# Fitting an antibody Fv to an Aeromicrobium acetyltransferase

A leucine at the start of a short helix stands out in this otherwise largely polar site. It belongs to the target, a GNAT family N-acetyltransferase from Aeromicrobium, and the binder is an antibody Fv. Every structure and binding effect here is computed, not measured.

Target sequence: MKVIRAQLAEVSEAAPLFAAYREFYGEPYDLEASASFLARRLARDESIVLIVRDGDRAVGFSQIYPAFSSTRLAPIWILNDLYVLEDARGAGAVDALLHTAATLAVDAGAVSIELATAHANLRAQAVYDRSGYQADEVFRHYEKQLP

Starting Fv: VH: DVQLQESGPSLVKPSQTLSLTCSVTGDSITRGHWSWIRKFPGNRLEYMGFVYPDGSTFYNPSLKSRISITRDTSKNQYYLDLNSVTTEDTATYYCANNDGIYWGQGTLVTVSA VL: DIVLTQSPATLSVTPGNSVSLSCRASQSVVELLHWYQQKSHESPRLLIKYATELDSGIPSRFSGSGSGTDFTLSINSVETEDFGMYFCQQLYTALQTFGGGTKLEIK

A model of the two together, with the target as the first chain:
């Protein structure tokens, strides 16, 4: 499998995967809104988008948001989205995405990659564990809904 | 400040290969997608193709196997070869970043006996 | 291929008046559309990127609007330096395409 870093030319390729990802998490499938979101982030250098292809077929993607660690005075990457089509799972696509994300993060000077996954998603947790991620047992996450 | 500059012959005979060079300064050609575009007499613009950071390519299907885009990362240059040209390939050729933000000055290539 | 149809093909205007140029896509390109000005013997000059963003150094009399399939470039109070060709370009697909252009000329 081959991983590429998307630019605007690949928005139309990534958008169906992002729309399917959103649908997987309970949102309506919306190709145009998904494409517009990807395009806006990429055009402003606010995201890194990776696409994994099996031959000519895009089978998965990841969306990363660059950020910073204040206490380390350094860049970090937030791996916010990771999705592989159901019929392409188990063939190394997730591992290829995670490997490429780590390689690019090192090249960009980032000191860590951070992500979150659902407590109930044991499959994703196992993938991240074997990929060298360590679960955080120190900090509690809080969220306030805004109008 | 990203700058692109086309260079190559201004006259090419039919059936020969049109070869152009794009020299890039202010950015690395290994960062992003780099394209060739041409403008025909009569102001029609045609997108020809681009090269990926890893050296692989996308080509306009209308140019089929006649087109080749290559690069030399040590010189920060990328190249256009268009085989088997005809008078219909007479155009101003531009190099550009694939986002369309930066363009070269353009070079007129005339295909004539 | 995504076809971009620009209208009108030619627009004659007296300096000081305002104009709007149209670009219509055969299918949605979301916001991935640029507007260029091109004068004779020059490279295209980027005016508006991503449908609505004014490029750096472009006068504020230029503006862009639209998304999806219908896009407009507006020039408020046309100046003599604005005459020339205007093109739209979609960047939504790997095979990018251009409109046929609108010639803006003095009336």
């Amino acid at each position: 499998m081959k991983v590429i870093r998307a630019q605007l030319a690949e928005v139309s390729e990534a958008a169906p995967l992002f729309a399917a990802y959103r649908e997987f998490y309970g949102e309506p499938y919306d190709l145009e809104a998904s494409a517009s979101f990807l395009a806006r982030r990429l055009a402003r250098d606010e995201s890194i988008v990776l696409i994994v292809r099996d031959g000519d077929r895009a089978v998965g993607f990841s969306q990363i948001y660059p950020a910073f660690s204040s206490t380390r005075l350094a860049p970090i990457w937030i791996l916010n989205d990771l999705y592989v089509l159901e019929d392409a799972r188990g063939a190394g696509a997730v591992d290829a995405l995670l490997h490429t994300a780590a390689t690019l993060a090192v090249d960009a000077g980032a000191v860590s990659i951070e992500l979150a996954t659902a407590h109930a998603n044991l499959r994703a947790q196992a993938v991240y564990d074997r990929s060298g991620y360590q679960a955080d047992e120190v900090f509690r996450h809080y969220e306030k809904q805004l109008p | 400040d990203v700058q692109l500059q086309e260079s190559g012959p201004s006259l090419v005979k039919p059936s020969q290969t049109l070869s152009l060079t794009c020299s890039v300064t202010g950015d690395s050609i290994t960062r992003g997608h780099w394209s060739w575009i041409r403008k025909f007499p009569g102001n029609r613009l045609e997108y020809m193709g681009f090269v990926y950071p890893d050296g692989s390519t996308f080509y306009n299907p209308s140019l089929k196997s006649r087109i080749s885009i290559t690069r030399d990362t040590s010189k920060n240059q990328y190249y256009l070869d268009l085989n088997s040209v005809t008078t219909e390939d007479t155009a101003t050729y531009y190099c550009a970043n694939n986002d369309g933000i930066y363009w070269g000055q353009g070079t007129l290539v005339t295909v004539s006996a | 291929d995504i076809v971009l149809t620009q209208s009108p093909a030619t627009l004659s205007v007296t300096p000081g008046n305002s104009v709007s140029l149209s670009c219509r896509a055969s299918q949605s390109v979301v916001e991935l559309l640029h507007w260029y000005q091109q004068k004779s013997h020059e490279s295209p000059r980027l005016l508006i990127k991503y449908a609505t963003e004014l490029d750096s150094g472009i006068p504020s009399r230029f503006s862009g609007s639209g998304s999806g399939t219908d896009f407009t470039l507006s020039i408020n109070s046309v100046e003599t330096e604005d005459f020339g060709m205007y093109f739209c370009q979609q960047l939504y697909t790997a095979l990018q395409t251009f409109g046929g252009g609108t010639k803006l000329e003095i009336k």

Binder residues carry H: or L: for the heavy or light chain, and target residues have no prefix. Numbering is sequential along each chain and follows no antibody scheme. Each design is built on the baseline, meaning the best design so far, and compared with it.

## The helical face

Design 1 combines H:p.Arg31Ser in CDR-H1 with L:p.Ala94Arg in CDR-L3. H:Arg31 has no lasting contact with the target, and L:Ala94 only grazes Ala9. The pair is predicted to benefit binding and becomes the baseline. H:Ser31 brushes Gln7, while L:Arg94 rests against Ala9 and forms a salt bridge with Glu13. That bridge may outweigh both the nearby positive charge of Arg53 and the lost packing of H:His33 against Glu10, but neither mutation can be credited alone.

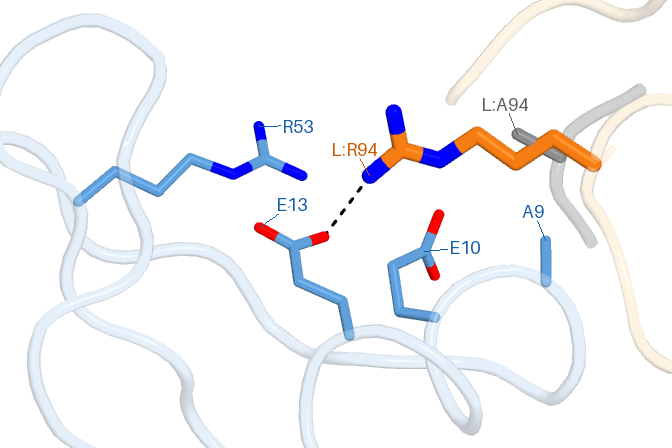
L:p.Ala94Arg with the old side chain in gray, the new one in orange, and target residues Ala9, Glu10, Glu13 and Arg53 in blue. Throughout, dashed lines are the polar contacts of just the one model drawn; some don't hold up in repeat predictions, and the text doesn't count them.

Design 2 makes L:p.Leu32Ala in CDR-L1, where the leucine lies against Leu8 and Ala39. This is a predicted gain for binding and is kept. The alanine touches only Leu8, but H:Tyr52 gains contact with Ile4 and a hydrogen bond to Arg53, and L:Leu91 gains a backbone hydrogen bond to Ala9. H:His33 loses its bond to Glu10, and H:Asp99 leaves Leu8. A smaller side chain plausibly lets the surrounding loops settle better.

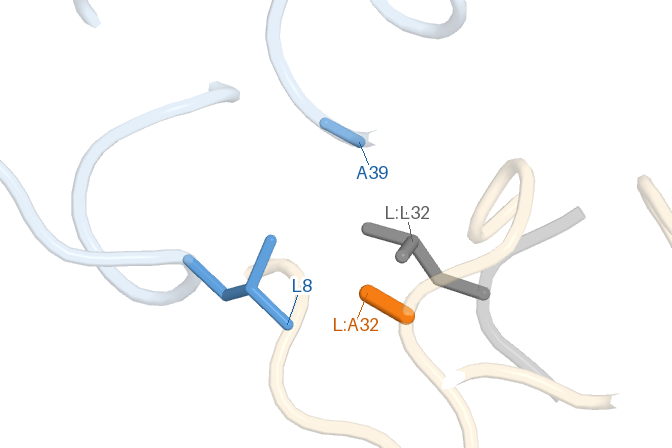
L:p.Leu32Ala beside target residues Leu8 and Ala39.

Design 3 makes L:p.Glu31Asp next door. The glutamate hydrogen-bonds to Ser36 and lies along Arg40, forming a salt bridge with it. If tested, this design is expected to come out far behind the baseline, so it is dropped. No reliable binding pose emerges. Aspartate keeps the charge but is one methylene shorter, which suggests that reach matters here.

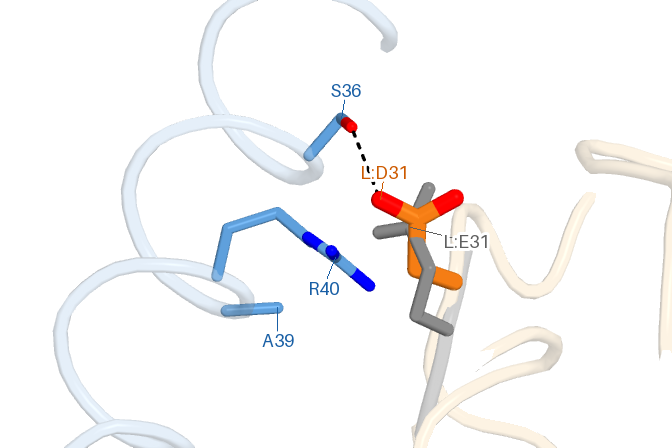
L:p.Glu31Asp with target residues Ser36, Ala39 and Arg40.

Design 4 makes L:p.Leu91Ile in CDR-L3, at the residue whose backbone bonds to that of Ala9. The mutation is predicted to be neutral for binding, and the leucine stays. Isoleucine keeps the bond and touches Leu8, while L:Ala32 loses its contact with Leu8. This looks like an even trade around a main-chain bond that either residue can supply.

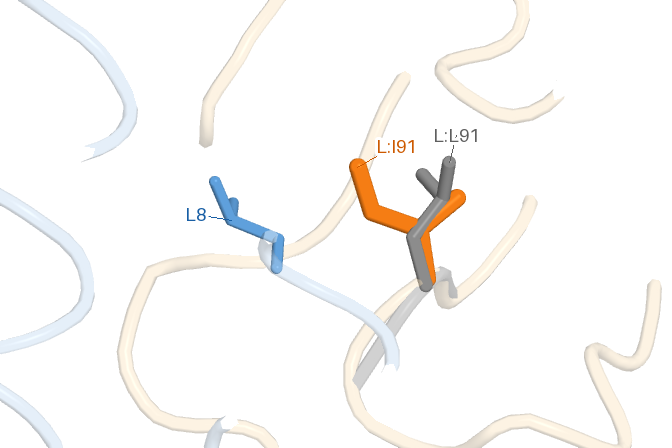
L:p.Leu91Ile beside target residue Leu8.

## The loops surrounding Gln7 and Leu8

Design 5 pairs H:p.Asp54Tyr in CDR-H2 with L:p.Glu53Ile in CDR-L2. H:Asp54 forms a salt bridge with Lys2, whereas L:Glu53 has no stable partner in this baseline. The pair is a large predicted loss for binding and is discarded. The Fv cannot be placed with confidence. Replacing acids with bulky neutral groups may suit this lysine- and arginine-bearing surface poorly, though the two effects cannot be separated.

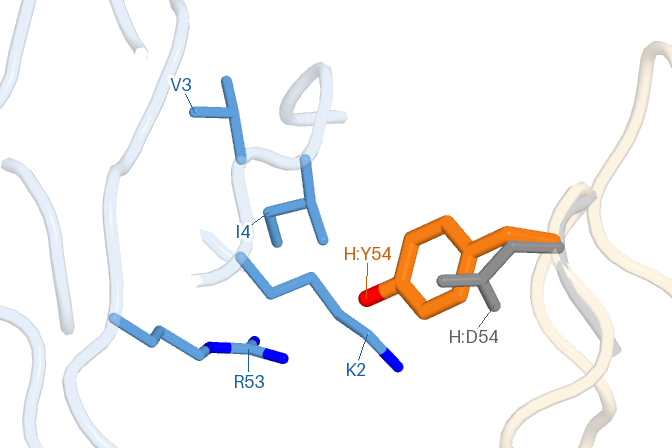
H:p.Asp54Tyr, laid onto the earlier design's pose, with target residues Lys2, Val3, Ile4 and Arg53.

Design 6 combines H:p.His33Gln in CDR-H1 with L:p.Val30Arg in CDR-L1. The histidine rests on Gln7, and the valine on Ala35 and Ser36. In a test, the pair would be expected to fall far behind the baseline, which stands. There is no dependable pose to inspect. A long, charged arginine may fit badly where valine meets the helix, but losing the histidine ring could matter as much.

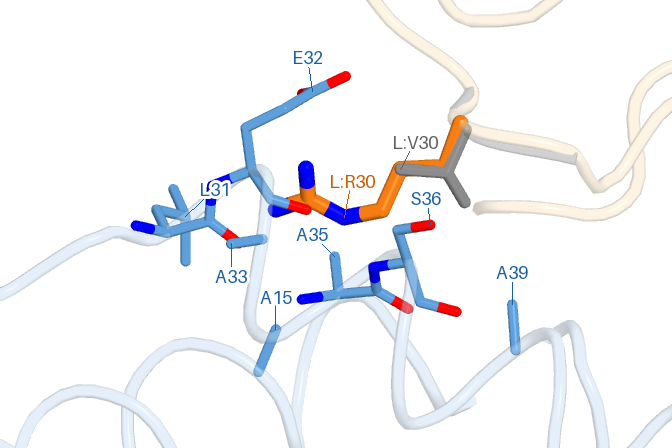
L:p.Val30Arg, laid onto the earlier design's pose, with target residues including Glu32, Ala35, Ser36 and Ala39.

Design 7 makes L:p.Ala32Arg, replacing the alanine that touches Leu8. It is predicted to be highly detrimental to binding and is not kept. The complex has no convincing pose. With alanine ahead of both leucine and arginine, the simplest inference is that this position has little room.

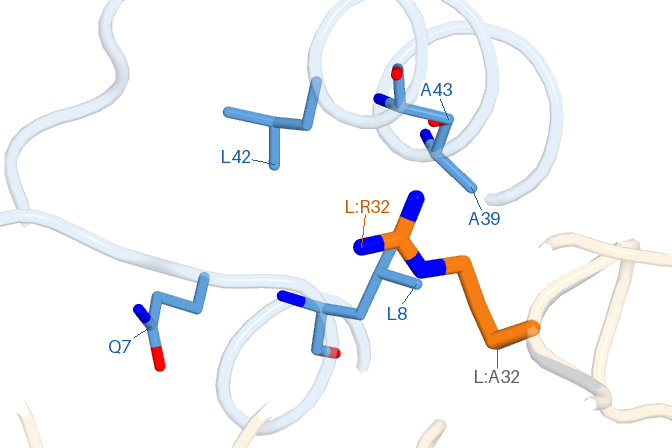
L:p.Ala32Arg, laid onto the earlier design's pose, with target residues Gln7, Leu8, Ala39, Leu42 and Ala43.

Design 8 makes L:p.Tyr50Thr in CDR-L2, where the tyrosine covers Leu8 and Ala43. This is a computed gain for binding and is carried forward. Threonine retains only Ala43, and L:Ala32 also comes off Leu8. In return, H:His33 hydrogen-bonds to the Arg5 backbone, H:Asp99 meets Gln7, and L:Glu31 settles against Ser36. Removing bulk near Leu8 again seems to help other loops engage.

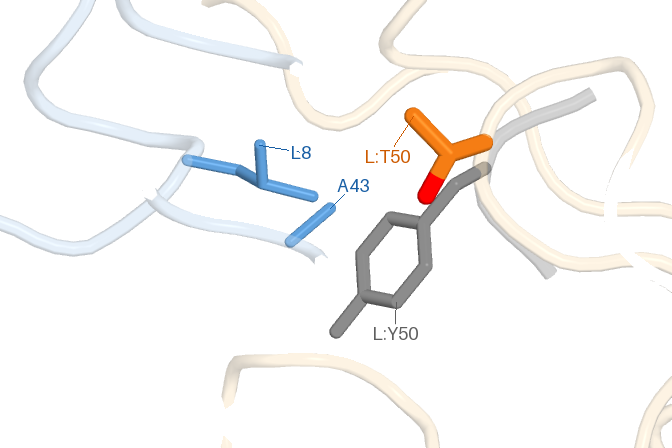
L:p.Tyr50Thr with target residues Leu8 and Ala43.

Design 9 joins H:p.Phe50Tyr in CDR-H2 to H:p.Asp99Arg in CDR-H3. The phenylalanine just skims Glu10, and the aspartate lies against Gln7. If tested, the pair is expected to come out ahead, and it becomes the baseline. The new hydroxyl of H:Tyr50 hydrogen-bonds to Glu10, while H:Arg99 keeps the Gln7 contact and forms a salt bridge with Asp45. H:His33 loses a hydrogen bond to Gln7. Each mutation gives a target carboxylate a partner, so either or both could account for the gain.

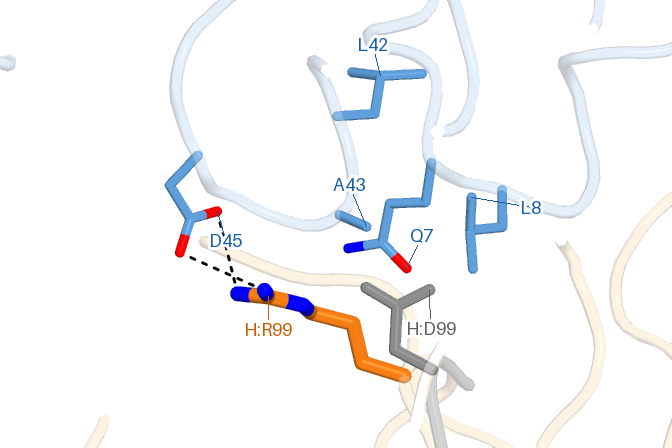
H:p.Asp99Arg with target residues Gln7, Leu8, Leu42, Ala43 and Asp45.

## Glu10 and the edges of the site

Design 10 makes H:p.Tyr52Asn in CDR-H2. The tyrosine lies against Ile4 and Glu10 and hydrogen-bonds to Glu10 and Arg53. The mutation is predicted to be strongly detrimental to binding, so the tyrosine stays. Asparagine finds no steady partner. L:Arg94 gains packing against Ala9 but loses its bridge to Glu13, and the bonds from H:His33 to the Arg5 backbone and between the L:Tyr92 and Ser12 backbones disappear. Asparagine is probably too short to stand in for the ring and its hydroxyl.

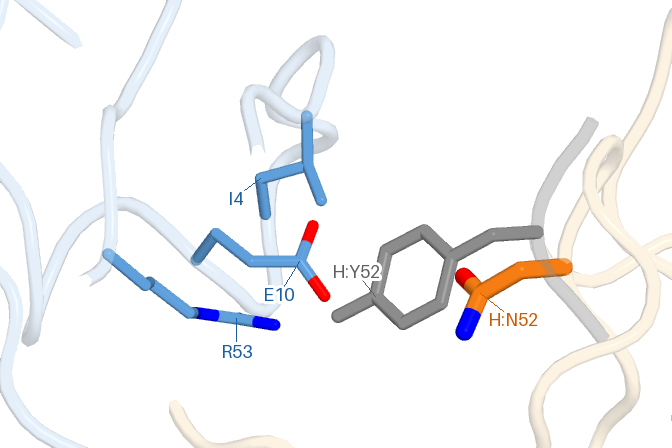
H:p.Tyr52Asn with target residues Ile4, Glu10 and Arg53.

Design 11 makes L:p.Ser28Leu in CDR-L1, replacing a serine that hydrogen-bonds to Glu32. It is modelled as binding-neutral and is not adopted. Leucine leans on Glu32 instead, and L:Glu31 loses its packing against Arg40. A peripheral hydrogen bond competes with water, which may explain why it is so easily exchanged.

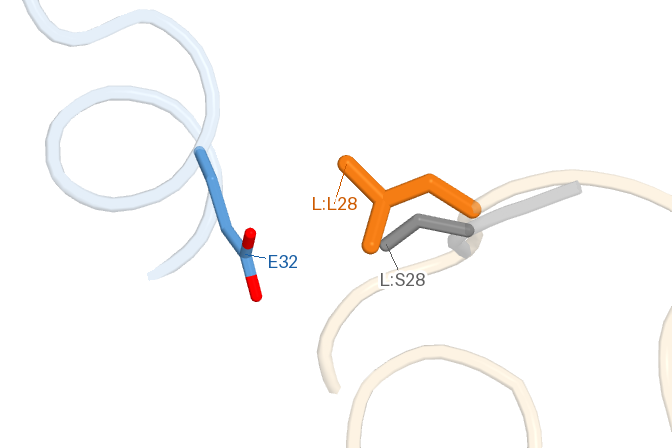
L:p.Ser28Leu beside target residue Glu32.

Design 12 combines H:p.His33Gly with H:p.Arg99Val. Both old residues touch Gln7, with the histidine also bonding to the Arg5 backbone and the arginine pairing with Asp45. A test is expected to put this design far behind the baseline, and it is set aside. Glycine makes no sustained contact, and valine keeps only Gln7, although H:Asp54 gains packing against Lys2. The lost polar contacts are a likely cause, perhaps along with glycine's flexibility, but each mutation's share is unknown.

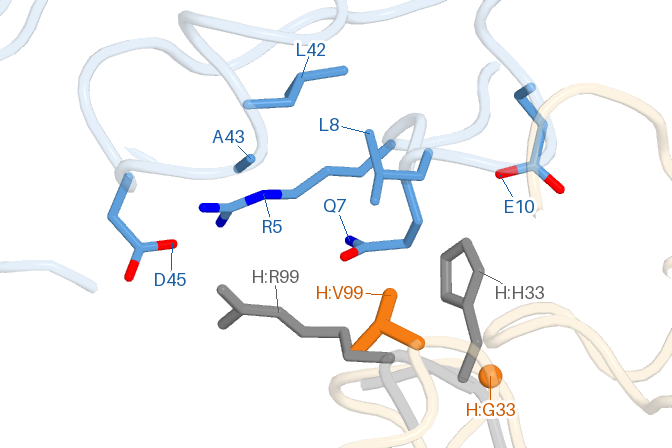
H:p.Arg99Val and H:p.His33Gly with target residues including Arg5, Gln7, Glu10 and Asp45.

Design 13 makes H:p.Tyr52Ser, at the tyrosine spanning Ile4, Glu10 and Arg53. Relative to the baseline, it is predicted to be very detrimental to binding and is dropped. Serine has no persistent target contact. H:His33 and H:Asn98 gain hydrogen bonds to Gln7, but H:His33 releases Arg5, H:Tyr50 loses its bond to Glu10, and the backbone pairing of L:Tyr92 with Ser12 breaks. A hydroxyl apparently does little here without a ring to carry it to the target.

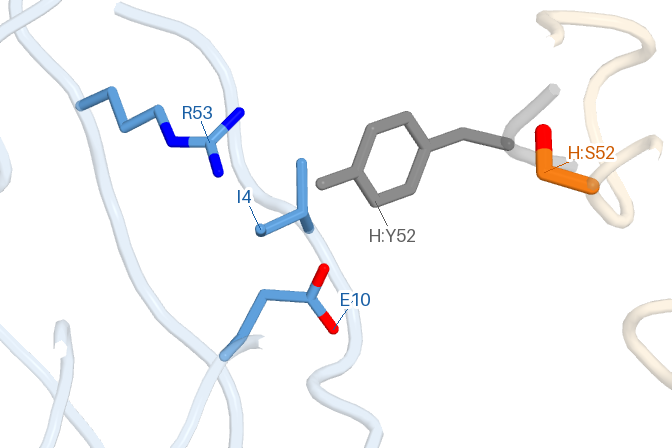
H:p.Tyr52Ser with target residues Ile4, Glu10 and Arg53.

## The N-terminal strand and the Ser36 helix

Design 14 pairs H:p.Asp54Trp with L:p.Glu53Asp. H:Asp54 has its salt bridge to Lys2, while L:Glu53 hardly reaches Arg44. Together they are a large computed loss for binding, and neither is kept. Tryptophan lies across Lys2 and Ile4, L:Asp53 forms a salt bridge with Arg44, and H:Tyr52 loses its packing against Glu10. The new contacts look reasonable and do not explain so large a drop. The indole may disturb H:Tyr52, though the light-chain mutation could also contribute.

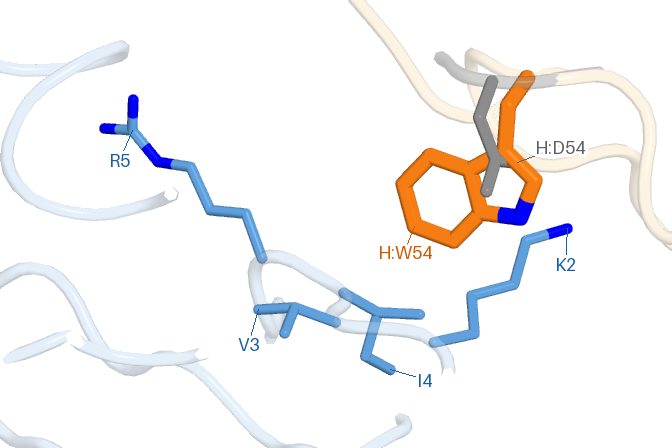
H:p.Asp54Trp with target residues Lys2, Val3, Ile4 and Arg5.

Design 15 makes H:p.Asp54Glu alone, lengthening the acid that pairs with Lys2. If tested, it is expected to come out level with the baseline, so aspartate remains. Glutamate gives up the salt bridge and rests against Ile4. That bridge therefore seems replaceable, at least when the residue stays acidic and moderate in size.

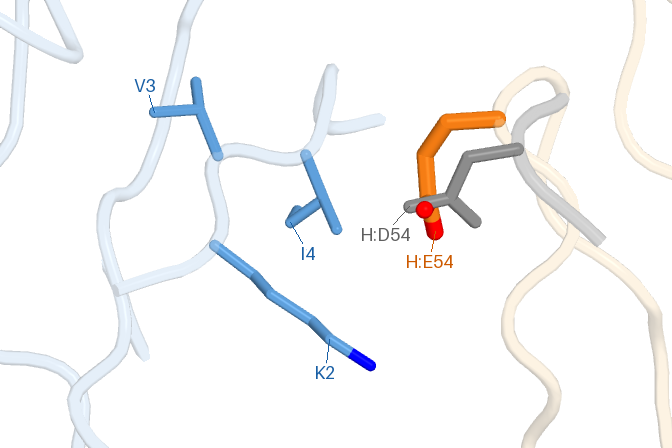
H:p.Asp54Glu with target residues Lys2, Val3 and Ile4.

Design 16 combines H:p.Tyr52Glu with L:p.Val30Ile. The tyrosine engages Ile4, Glu10 and Arg53, and the valine sits against Glu32, Ala35 and Ser36. The pair is predicted to be severely detrimental to binding, leaving the baseline unchanged. No trustworthy pose results. Removing the ring and putting an acid near Glu10 could be enough, given the single mutations at H:Tyr52, so this says little about the isoleucine itself.

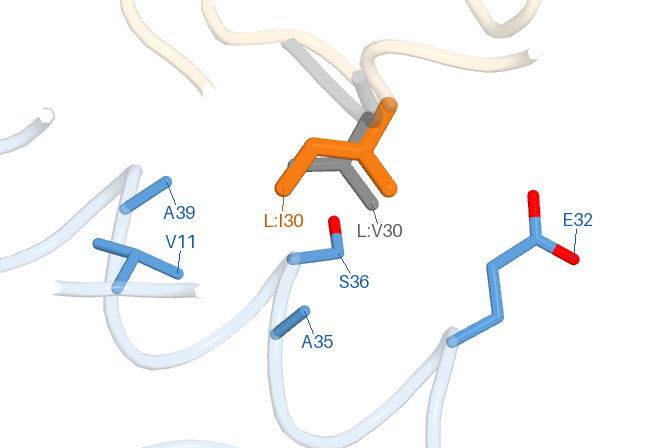
L:p.Val30Ile with target residues Val11, Glu32, Ala35, Ser36 and Ala39.

Design 17 combines H:p.Tyr52His with L:p.Glu31Gly. The tyrosine has the same partners, and the glutamate hydrogen-bonds to Ser36 and lies along Arg40. This is a large predicted loss for binding and is not carried forward. The binding geometry is unresolved. Histidine is aromatic but lacks tyrosine's reach, and glycine has no side chain to offer. Both positions are sensitive when mutated alone, so either could be responsible.

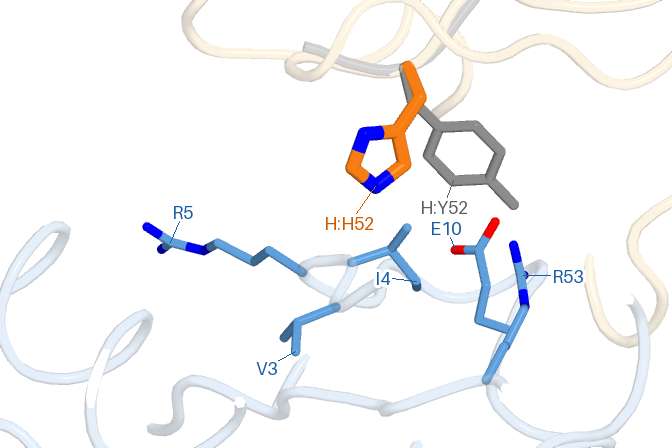
H:p.Tyr52His, laid onto the earlier design's pose, with target residues Val3, Ile4, Arg5, Glu10 and Arg53.

## The interface as a whole

The best overall is design 9, which has a confidently modelled interface and is predicted to bind far better than the starting Fv. It carries H:p.Arg31Ser, H:p.Phe50Tyr, H:p.Asp99Arg, L:p.Leu32Ala, L:p.Tyr50Thr and L:p.Ala94Arg.

Final Fv: VH: DVQLQESGPSLVKPSQTLSLTCSVTGDSITSGHWSWIRKFPGNRLEYMGYVYPDGSTFYNPSLKSRISITRDTSKNQYYLDLNSVTTEDTATYYCANNRGIYWGQGTLVTVSA VL: DIVLTQSPATLSVTPGNSVSLSCRASQSVVEALHWYQQKSHESPRLLIKTATELDSGIPSRFSGSGSGTDFTLSINSVETEDFGMYFCQQLYTRLQTFGGGTKLEIK

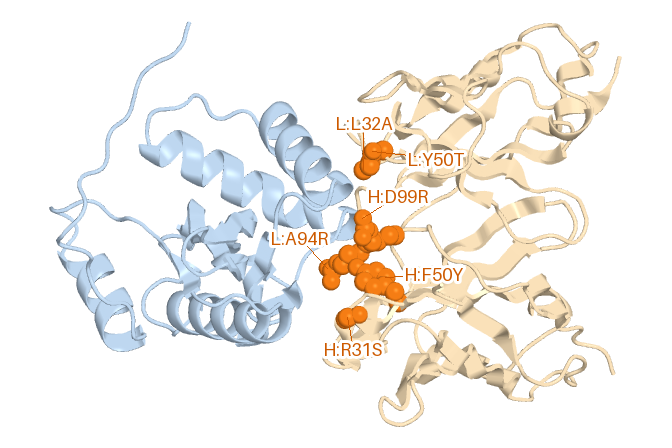
The whole final complex, with the target in pale blue, the binder in pale orange, and side chains that differ from the start as orange spheres.

The predictions most clearly favor tyrosine at H:52, spanning Ile4, Glu10 and Arg53, and glutamate at L:31, reaching Ser36 and Arg40. Near Leu8 they favor small side chains, namely alanine at L:32 and threonine at L:50. On the evidence of paired mutations, they also favor partners for the target's acids: H:Tyr50 for Glu10, H:Arg99 for Asp45 and L:Arg94 for Glu13. With the same caveat, they support keeping H:His33 against Arg5 and Gln7, a compact L:Val30 against the helix, and either acid at H:54.

There is some freedom at L:28, which accepts leucine, and at L:91, which accepts isoleucine. The predictions argue against shortening H:Tyr52 or L:Glu31, against crowding Leu8 from L:32 or L:50, and, less certainly, against a large aromatic at H:54.